# Substitutions in a nanobody against a DUF5615 family PIN-like protein

The target was a DUF5615 family PIN-like protein from Planctomycetota: MGMTLRYLLDENQRGVLWHVIQRHNARGIDPIDAVRVGDVPELPLGSDDATILRWAEREERILVTFDRSSMSQHLVEHQAAGNHCPGIFLVLSDSKPVNVVTFLVLAAYASESSEWRDWIKYVD

Starting nanobody, numbered sequentially rather than by antibody convention: QVQLQESGGGTVQPGGSLKLSCSAAPEIASSIKVMGWFRQAPGQEREFVAGIVWIDDFTYYADSVKGRFTISRDNAMNAVYLQMNSVKAEDTAVYYCAAGTRIRGLGRAEYYDYWGQGTQVTVSS

Backbone model:
């Protein structure tokens, strides 16, 4: 069976986590599909959370982010407009990137996408 | 066994105030991530009133109650409250407490796993 999840990394995840993901994928075993805010034409750097959530829903990508600060508000507002979220993985600031990538791989290959719908899951 | 228990319902005059309480059984308290209040008037669908996300205290209100009602919590008592001020006749309903074990949002009944039995609020002169 193939990969069931795809990811969108927010702009704060463009550094170490992005590079650990790229190194993992270069090995060719259980690669994961991730893109970054700033690399997608519709989501330039500085895109607001409401725009990011609409794009992530349309493209069926789970948002991976550190930023707790307004995500509950933006998710609730997104849902109040009649929308849904494929899921949000909120990475704790003291998480090791290698552990985060392990979680992303496990979720992508061992879970169904419907499990994460509208769920803010803390990753530690 | 009762998982959520509401109290504080009753009759109140228009323009008055009432405070509802909901306590969570110890068995579920550590798993709660969101709590909310819903209400249902006779012949109407159950509707969202107010909700709170436990970890960050984000609150959200239906437009019909915004500015008049306040949701709050007491982590030590495993309790959530609804302070109802400036009540109107259209606030008459059975009020239900709800709790969810995942942060999925606040405004839809499907986000909640546990429900109380309801407490009647009647606004009458």
């Amino acid at each position: 069976m193939g990969m069931t999840l795809r990811y969108l990394l927010d702009e704060n995840q463009r550094g170490v986590l992005w590079h650990v993901i790229q190194r993992h994928n270069a090995r060719g075993i259980d690669p994961i599909d991730a893109v970054r805010v700033g690399d997608v034409p519709e989501l330039p750097l500085g895109s607001d959370d409401a725009t990011i959530l609409r794009w992530a829903e349309r493209e069926e990508r789970i948002l991976v982010t550190f930023d707790r600060s307004s995500m509950s508000q933006h998710l609730v507002e997104h849902q109040a407009a009649g929308n849904h979220c494929p899921g949000i993985f909120l990475v704790l600031s003291d998480s090791k990137p290698v552990n985060v990538v392990t979680f992303l791989v496990l979720a992508a290959y061992a879970s169904e996408s419907s499990e994460w719908r509208d769920w803010i899951k803390y990753v530690d | 066994q009762v998982q959520l228990q509401e109290s504080g319902g009753g009759t109140v005059q228009p323009g008055g105030s009432l405070k509802l309480s909901c306590s969570a059984a110890p068995e579920i308290a550590s798993s709660i991530k969101v709590m909310g209040w819903f209400r249902q008037a006779p012949g109407q669908e159950r509707e969202f009133v107010a909700g709170i996300v436990w970890i960050d205290d984000f609150t959200y209100y239906a437009d019909s109650v915004k500015g008049r009602f306040t949701i709050s919590r007491d982590n030590a008592m495993n309790a959530v409250y609804l302070q109802m001020n400036s009540v109107k006749a259209e606030d008459t309903a059975v009020y239900y407490c709800a709790a969810g074990t995942r942060i999925r949002g606040l405004g839809r009944a499907e986000y909640y796993d546990y429900w109380g039995q309801g407490t009647q609020v009647t606004v009458s002169s």

All structures and effects of sequence changes were predicted computationally, not measured.

## Variant 1: Ile103 to Leu, Tyr111 to Lys

In the binder's CDR3, Ile103 packed against target Ile120 and paired with its backbone, while Tyr111 hydrogen-bonded to target Gln79. The variant was predicted to bind far worse than the starting design. It could not be placed reliably, leaving the cause unresolved.

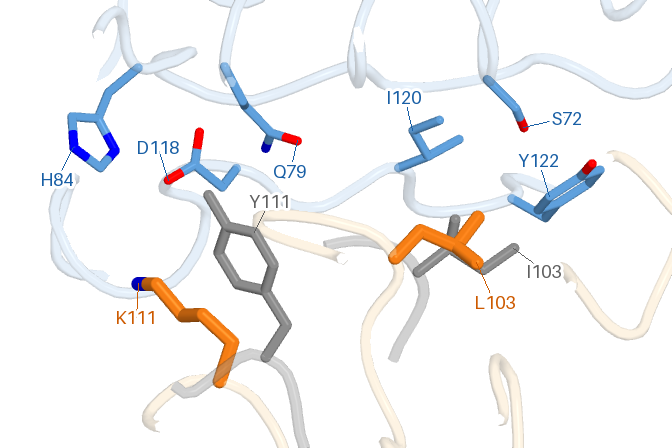
Ile103 to Leu and Tyr111 to Lys (old side chains gray, new orange), with target Gln79 and Ile120 (blue). These views use one predicted model apiece and draw its polar contacts as dashes; the text counts only contacts that most of the models share.

## Variant 2: Asp56 to Tyr, Phe58 to Gly, Gly105 to Leu

Binder Asp56 hydrogen-bonded to target Ser72, Phe58 covered target Ser72, Gln73 and Val76, and Gly105 grazed the target. The predicted effect was strongly unfavorable. No dependable pose emerged; lost helix contacts or crowding at position 105 could have contributed.

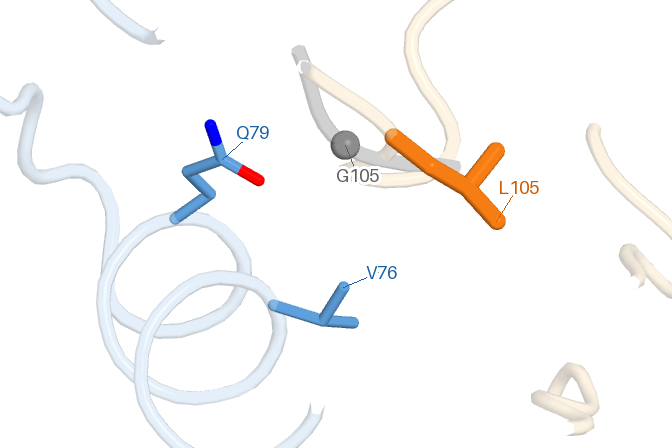
Gly105 to Leu, overlaid on the earlier pose, with target Val76 and Gln79.

## Variant 3: Ile55 to Met, Arg102 to Phe, Arg104 to Gln

Binder Ile55 touched target Tyr122, both arginines lay against target Trp119, and Arg104 hydrogen-bonded to the target's Glu115 backbone. Prediction placed the variant far below the working design, still the starting sequence. Its pose was uncertain, but glutamine may have lacked arginine's reach.

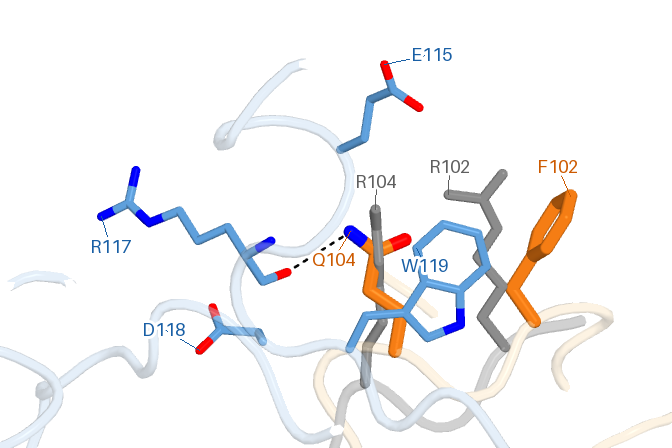
Arg104 to Gln and Arg102 to Phe, with target Glu115 and Trp119.

## Variant 4: Tyr60 to Trp, Tyr111 to Ala

Binder Tyr60 rested on target Val76, and Tyr111 on target Gln79. The variant was expected to bind much less tightly. Without a trustworthy pose, added bulk at one site and a lost ring at the other were both plausible causes.

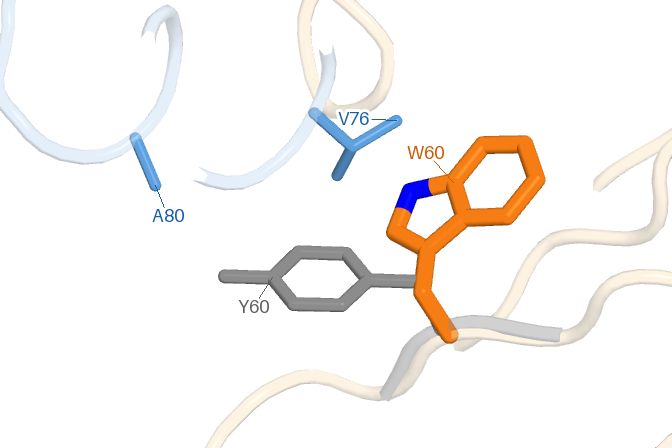
Tyr60 to Trp, overlaid on the earlier pose, with target Val76 and Ala80.

## Variant 5: Val53 to Ile, Phe58 to Leu

In the binder's CDR2, Val53 grazed target Ser72, and Phe58 lay on the same helix. The predicted binding outlook was positive, and this became the working design.

The binder shifted, bringing Leu58 against target Arg68 and Ser69, while Ile53 made only light contact. Binder Phe48 gained target Val76, Tyr60 gained target Ser72, and Asp56 moved its hydrogen bond from target Ser72 to Tyr122. Binder Arg104 lost contacts with target Gln79 and Asp118. The smaller leucine may have allowed a better seating, although it was not tested alone.

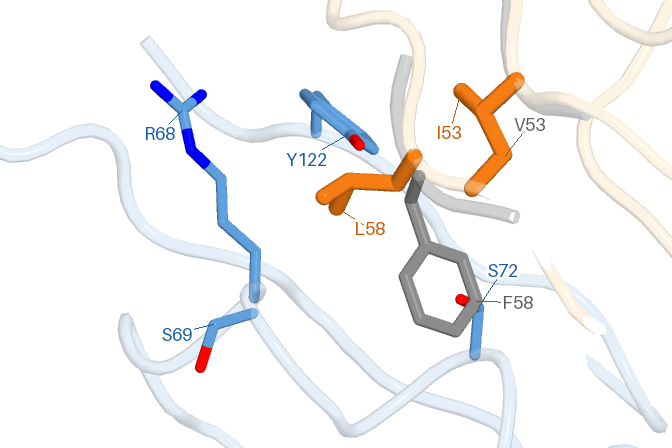
Phe58 to Leu and Val53 to Ile in the new pose, with target Arg68, Ser69, Ser72 and Tyr122.

## Variant 6: Ile32 to Leu, Gly105 to Leu

Binder Ile32 had no stable contact, whereas the Gly105 backbone now hydrogen-bonded to target Gln79 and Asp118. Modelling indicated a large impairment. No pose was convincing, perhaps because such a close backbone approach left no room for leucine.

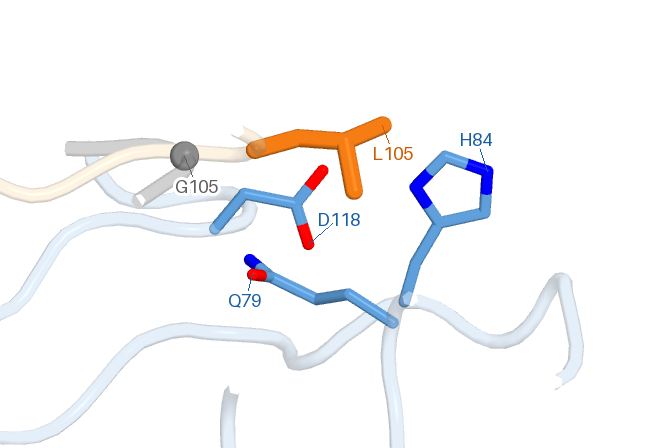
Gly105 to Leu, with target Gln79, His84 and Asp118.

## Variant 7: Ile103 to Val, Arg108 to Tyr

Binder Ile103 contacted target Ile120 and Tyr122, and Arg108 lay on target Gln79 and His84. The variant was predicted to bind better and became the working design.

Val103 preserved the packing and backbone pairing. Tyr108 kept arginine's contacts, reached target Asp118 and hydrogen-bonded to the backbone of target Gln79 and Asn83. Binder Ile53 settled onto target Tyr122, while Leu106 left target Val76. Either tyrosine's added contacts or a better fit of valine could explain the gain.

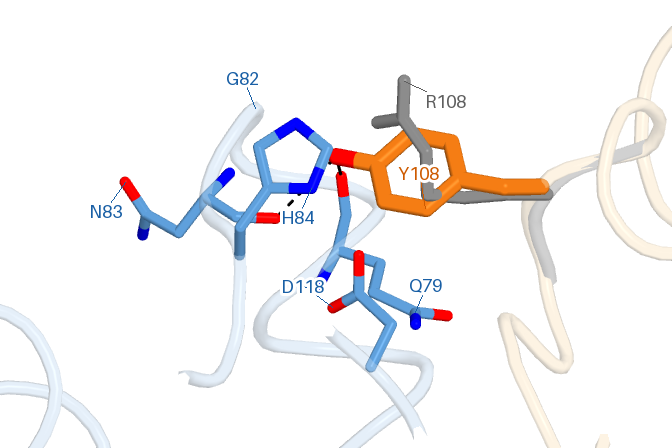
Arg108 to Tyr, with target Gln79, Asn83, His84 and Asp118.

## Variant 8: Ile53 to Pro, Thr59 to Gly, Tyr111 to Glu

Binder Ile53 touched target Tyr122, Thr59 skimmed the target helix, and Tyr111 now hydrogen-bonded to target Asp118. The computed effect was highly unfavorable, with no reliable placement. Glutamate may have repelled Asp118, or proline and glycine may have destabilized CDR2.

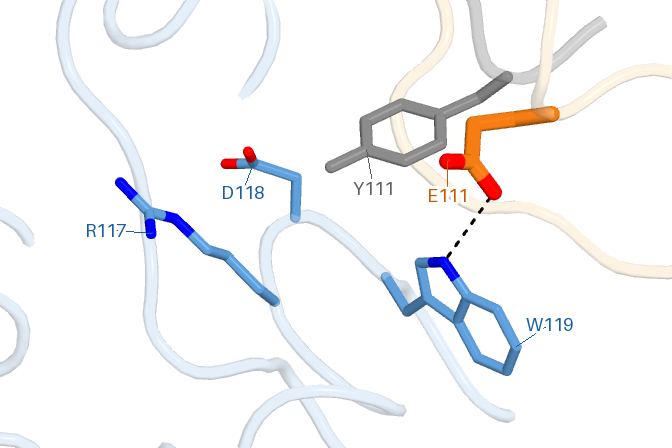
Tyr111 to Glu, with target Arg117, Asp118 and Trp119.

## Variant 9: Val103 to Trp, Leu106 to His

Binder Val103 sat against target Ile120 and Tyr122, and Leu106 against target Ser72 and Leu75. Prediction ranked the variant far below the working design. Its contacts were unresolved, but tryptophan may have been too large, or histidine too polar.

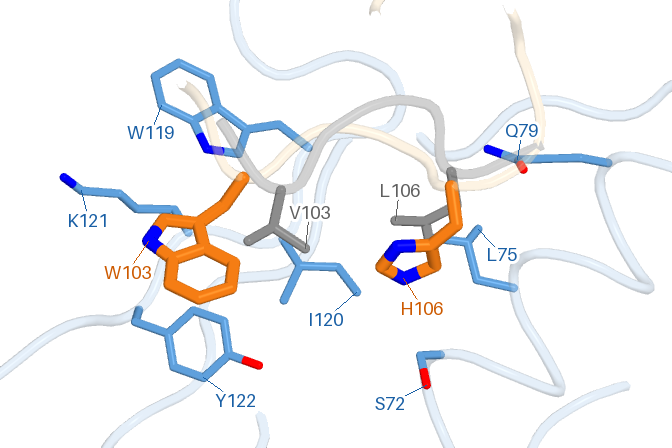
Val103 to Trp and Leu106 to His, overlaid on the earlier pose, with target Leu75, Ile120 and Tyr122.

## Variant 10: Thr59 to Asn, Leu106 to Glu

Binder Thr59 brushed target Ser72 and Gln73, while Leu106 packed against target Ser72 and Leu75. Much weaker binding was expected. Asn59 and Glu106 only grazed the helix, and binder Ile53, Leu58 and Tyr60 each lost packing. A charge beside hydrophobic Leu75 probably loosened the interface.

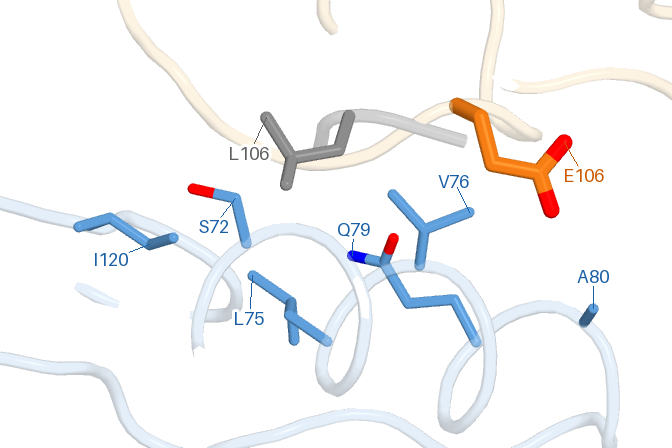
Leu106 to Glu, with target Ser72, Leu75, Val76 and Gln79.

## Variant 11: Ile55 to Trp, Tyr111 to Gln

Binder Ile55 contacted target Tyr122, and Tyr111 engaged target Asp118. The predicted outlook was strongly negative. Trp55 additionally reached target Leu92, but Gln111 made no lasting contact, and binder Val103, Gly105 and Tyr108 lost interactions. These CDR3 losses apparently outweighed the new packing.

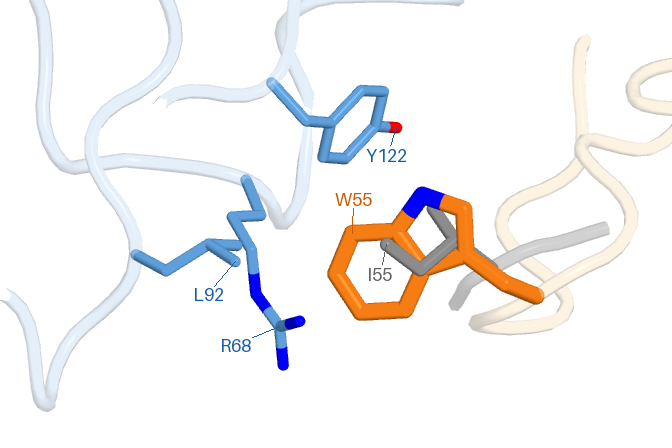
Ile55 to Trp, with target Arg68, Leu92 and Tyr122.

## Variant 12: Asp56 to Tyr, Arg104 to Asn, Tyr111 to Phe

Hydrogen bonds joined binder Asp56 to target Tyr122, Arg104 to the backbone of target Ser114, Glu115 and Arg117, and Tyr111 to target Asp118. A severe impairment was predicted, and the pose was indeterminate. Asparagine was probably too short to replace arginine, and phenylalanine lacked tyrosine's hydroxyl.

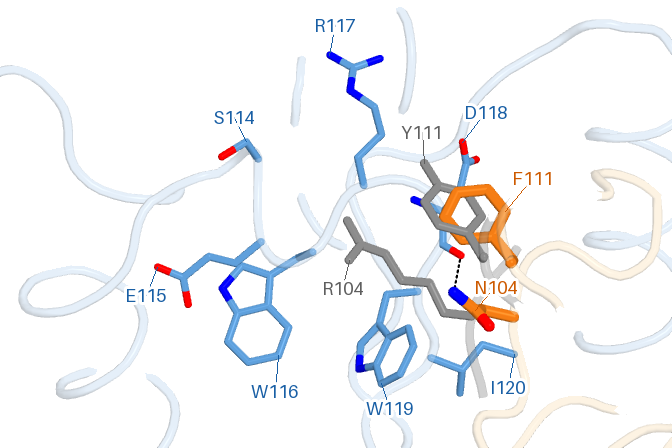
Arg104 to Asn and Tyr111 to Phe, with target Ser114, Glu115, Arg117 and Asp118.

## Variant 13: Val103 to Ile, Leu106 to Ile

Binder Val103 paired with target Ile120, and Leu106 touched target Ser72 and Leu75. The variant was predicted to bind far worse. Ile103 retained valine's contacts, but Ile106 exchanged target Ser72 for Val76. Binder Gly105 lost its bond to target Gln79, and Tyr108 left target Asp118. Branching nearer the backbone at 106 may have distorted the loop, though these modest changes hardly explained so large a drop.

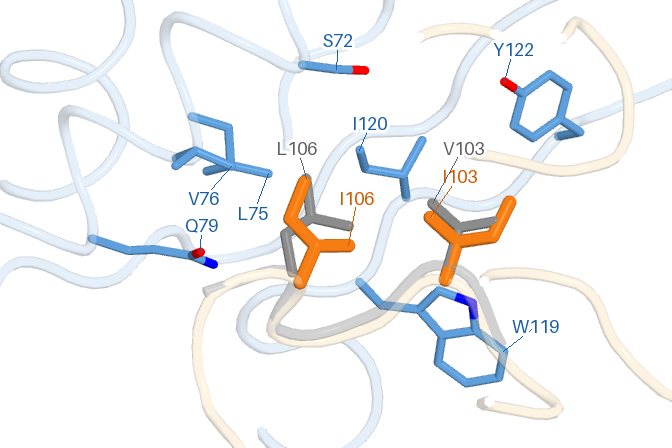
Val103 to Ile and Leu106 to Ile, with target Leu75, Val76 and Ile120.

## Variant 14: Tyr60 to Arg, Gly105 to Arg, Gly107 to Lys

Binder Tyr60 covered target Ser72, Gln73 and Val76, and both glycine backbones hydrogen-bonded to target Gln79. The modelled effect was very unfavorable, with no clear binding mode. Long, charged side chains may have kept CDR3 from approaching closely.

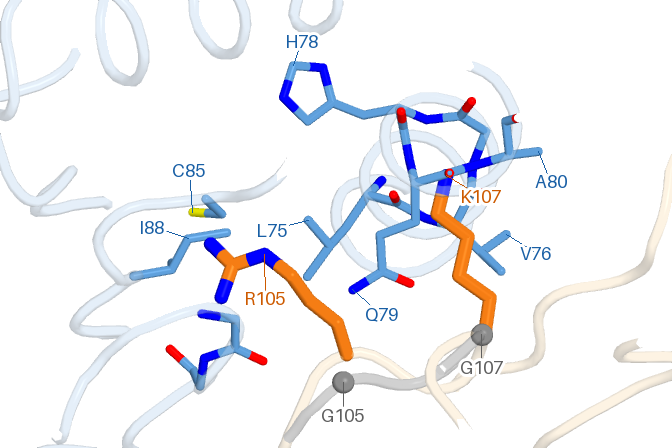
Gly105 to Arg and Gly107 to Lys, overlaid on the earlier pose, with target Gln79 and Asp118.

## Variant 15: Leu58 to Phe, Val103 to Ile, Tyr108 to Arg

These substitutions restored starting residues where binder Leu58 touched target Ser69, Val103 paired with target Ile120, and Tyr108 bonded to target Gln79 and Asn83. Prediction put the variant far below the working design.

The pose shifted, returning Phe58 to target Ser72 and Gln73. Ile103 kept its pairing, but Arg108 bonded only to target Gln79. Binder Phe48 lost target Val76, and Ile53 and Asp56 lost interactions with target Tyr122. Ile53, the only substitution left, thus seemed insufficient to hold the newer pose.

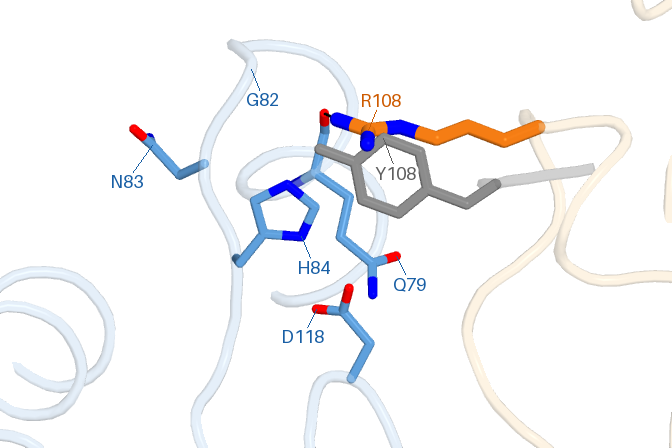
Tyr108 to Arg, with target Gln79, Asn83 and His84.

## Variant 16: Leu106 to Thr, Tyr108 to Phe

Binder Leu106 rested on target Ser72 and Leu75, and Tyr108 hydrogen-bonded to the target backbone. The variant was expected to bind far less tightly and had no well-defined pose. Threonine may have underfilled the leucine site; the cost of removing tyrosine's hydroxyl was not isolated.

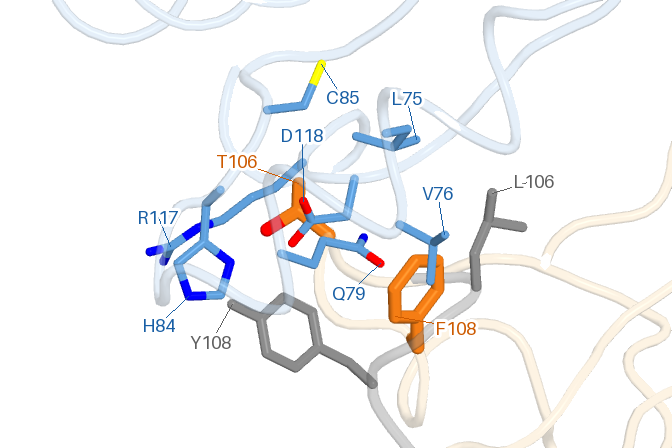
Leu106 to Thr and Tyr108 to Phe, overlaid on the earlier pose, with target Leu75, Gln79 and His84.

## Variant 17: Ile53 to Met, Arg102 to Met

Binder Ile53 lay against target Tyr122, and Arg102 against target Trp119. The computed outlook was negative. Both methionines kept those contacts, but binder Val103 lost target Tyr122, suggesting a looser fit along the strand.

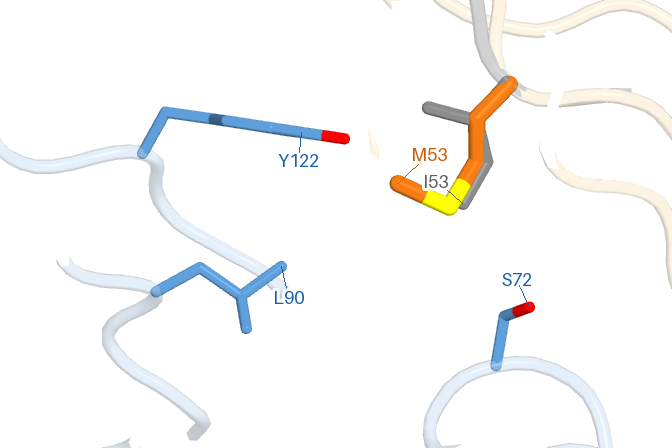
Ile53 to Met, with target Ser72, Leu90 and Tyr122.

## Variant 18: Ile32 to Leu, Trp54 to Leu, Tyr108 to Leu

Binder Ile32 and Trp54 had no persistent contacts, whereas Tyr108 engaged target Gln79, Asn83, His84 and Asp118. Modelling indicated an improvement, and all three substitutions were kept.

Leu32 and Leu54 still made no stable contact, Leu108 touched only target Gln79, and binder Leu106 regained target Val76. The contacts did not readily explain the gain, but tyrosine's hydrogen bonds appeared dispensable. Tolerance of Leu32 also pointed to Gly105 to Leu as the likely problem in variant 6.

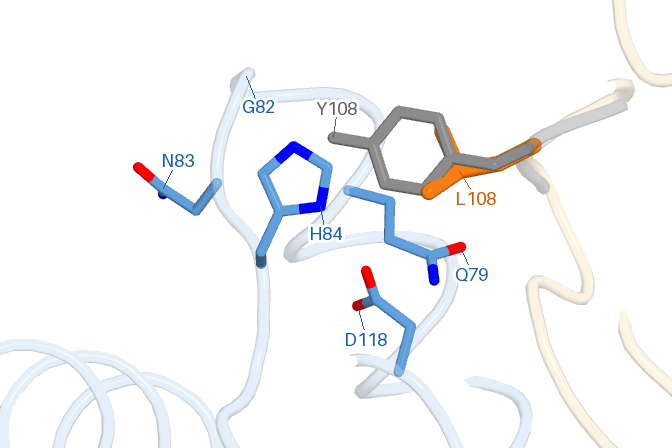
Tyr108 to Leu, with target Gln79, Asn83, His84 and Asp118.

## Final design

Variant 18 was the best overall and was predicted to bind far better than the start. It carried Ile32 to Leu, Val53 to Ile, Trp54 to Leu, Phe58 to Leu, Ile103 to Val and Arg108 to Leu.

Final sequence: QVQLQESGGGTVQPGGSLKLSCSAAPEIASSLKVMGWFRQAPGQEREFVAGIILIDDLTYYADSVKGRFTISRDNAMNAVYLQMNSVKAEDTAVYYCAAGTRVRGLGLAEYYDYWGQGTQVTVSS

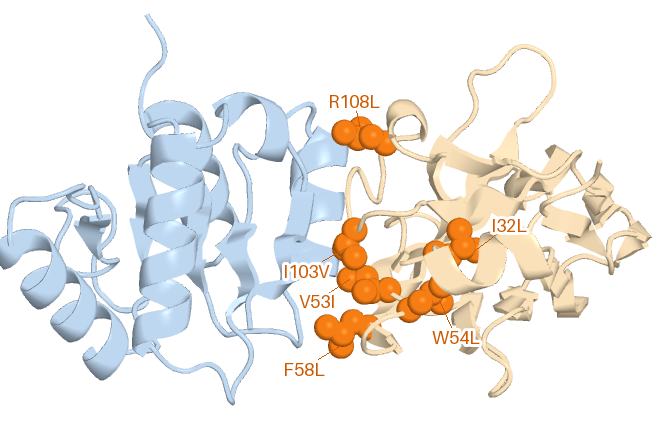
The final complex, with the target pale blue, the binder pale orange and substituted side chains as orange spheres.

## What the predictions favored

The predictions favored a CDR3 lying close against both the target's strand around Ile120 and its helix from Ser72 to Gln79. This meant compact valine at binder position 103, arginine at 104 to reach target backbone carbonyls, glycines at 105 and 107 for backbone hydrogen bonds, and leucine at 106 against target Leu75. Binder Arg102 covered target Trp119, and position 108 accommodated leucine or tyrosine.

In CDR2, the favored arrangement set Ile53, Ile55 and hydrogen-bonding Asp56 around target Tyr122, with Leu58 on the target loop at Ser69. Binder Tyr60 and framework Phe48 supplied aromatic packing on the helix.

The predictions disfavored variants with bulk at binder positions 55, 103, 105 or 107, shorter residues at 104, or polar or β-branched residues at 106. Every variant replacing binder Tyr111 also fared poorly, although it was not among the final contacts. Because substitutions always came in combination, these individual preferences remain inferences.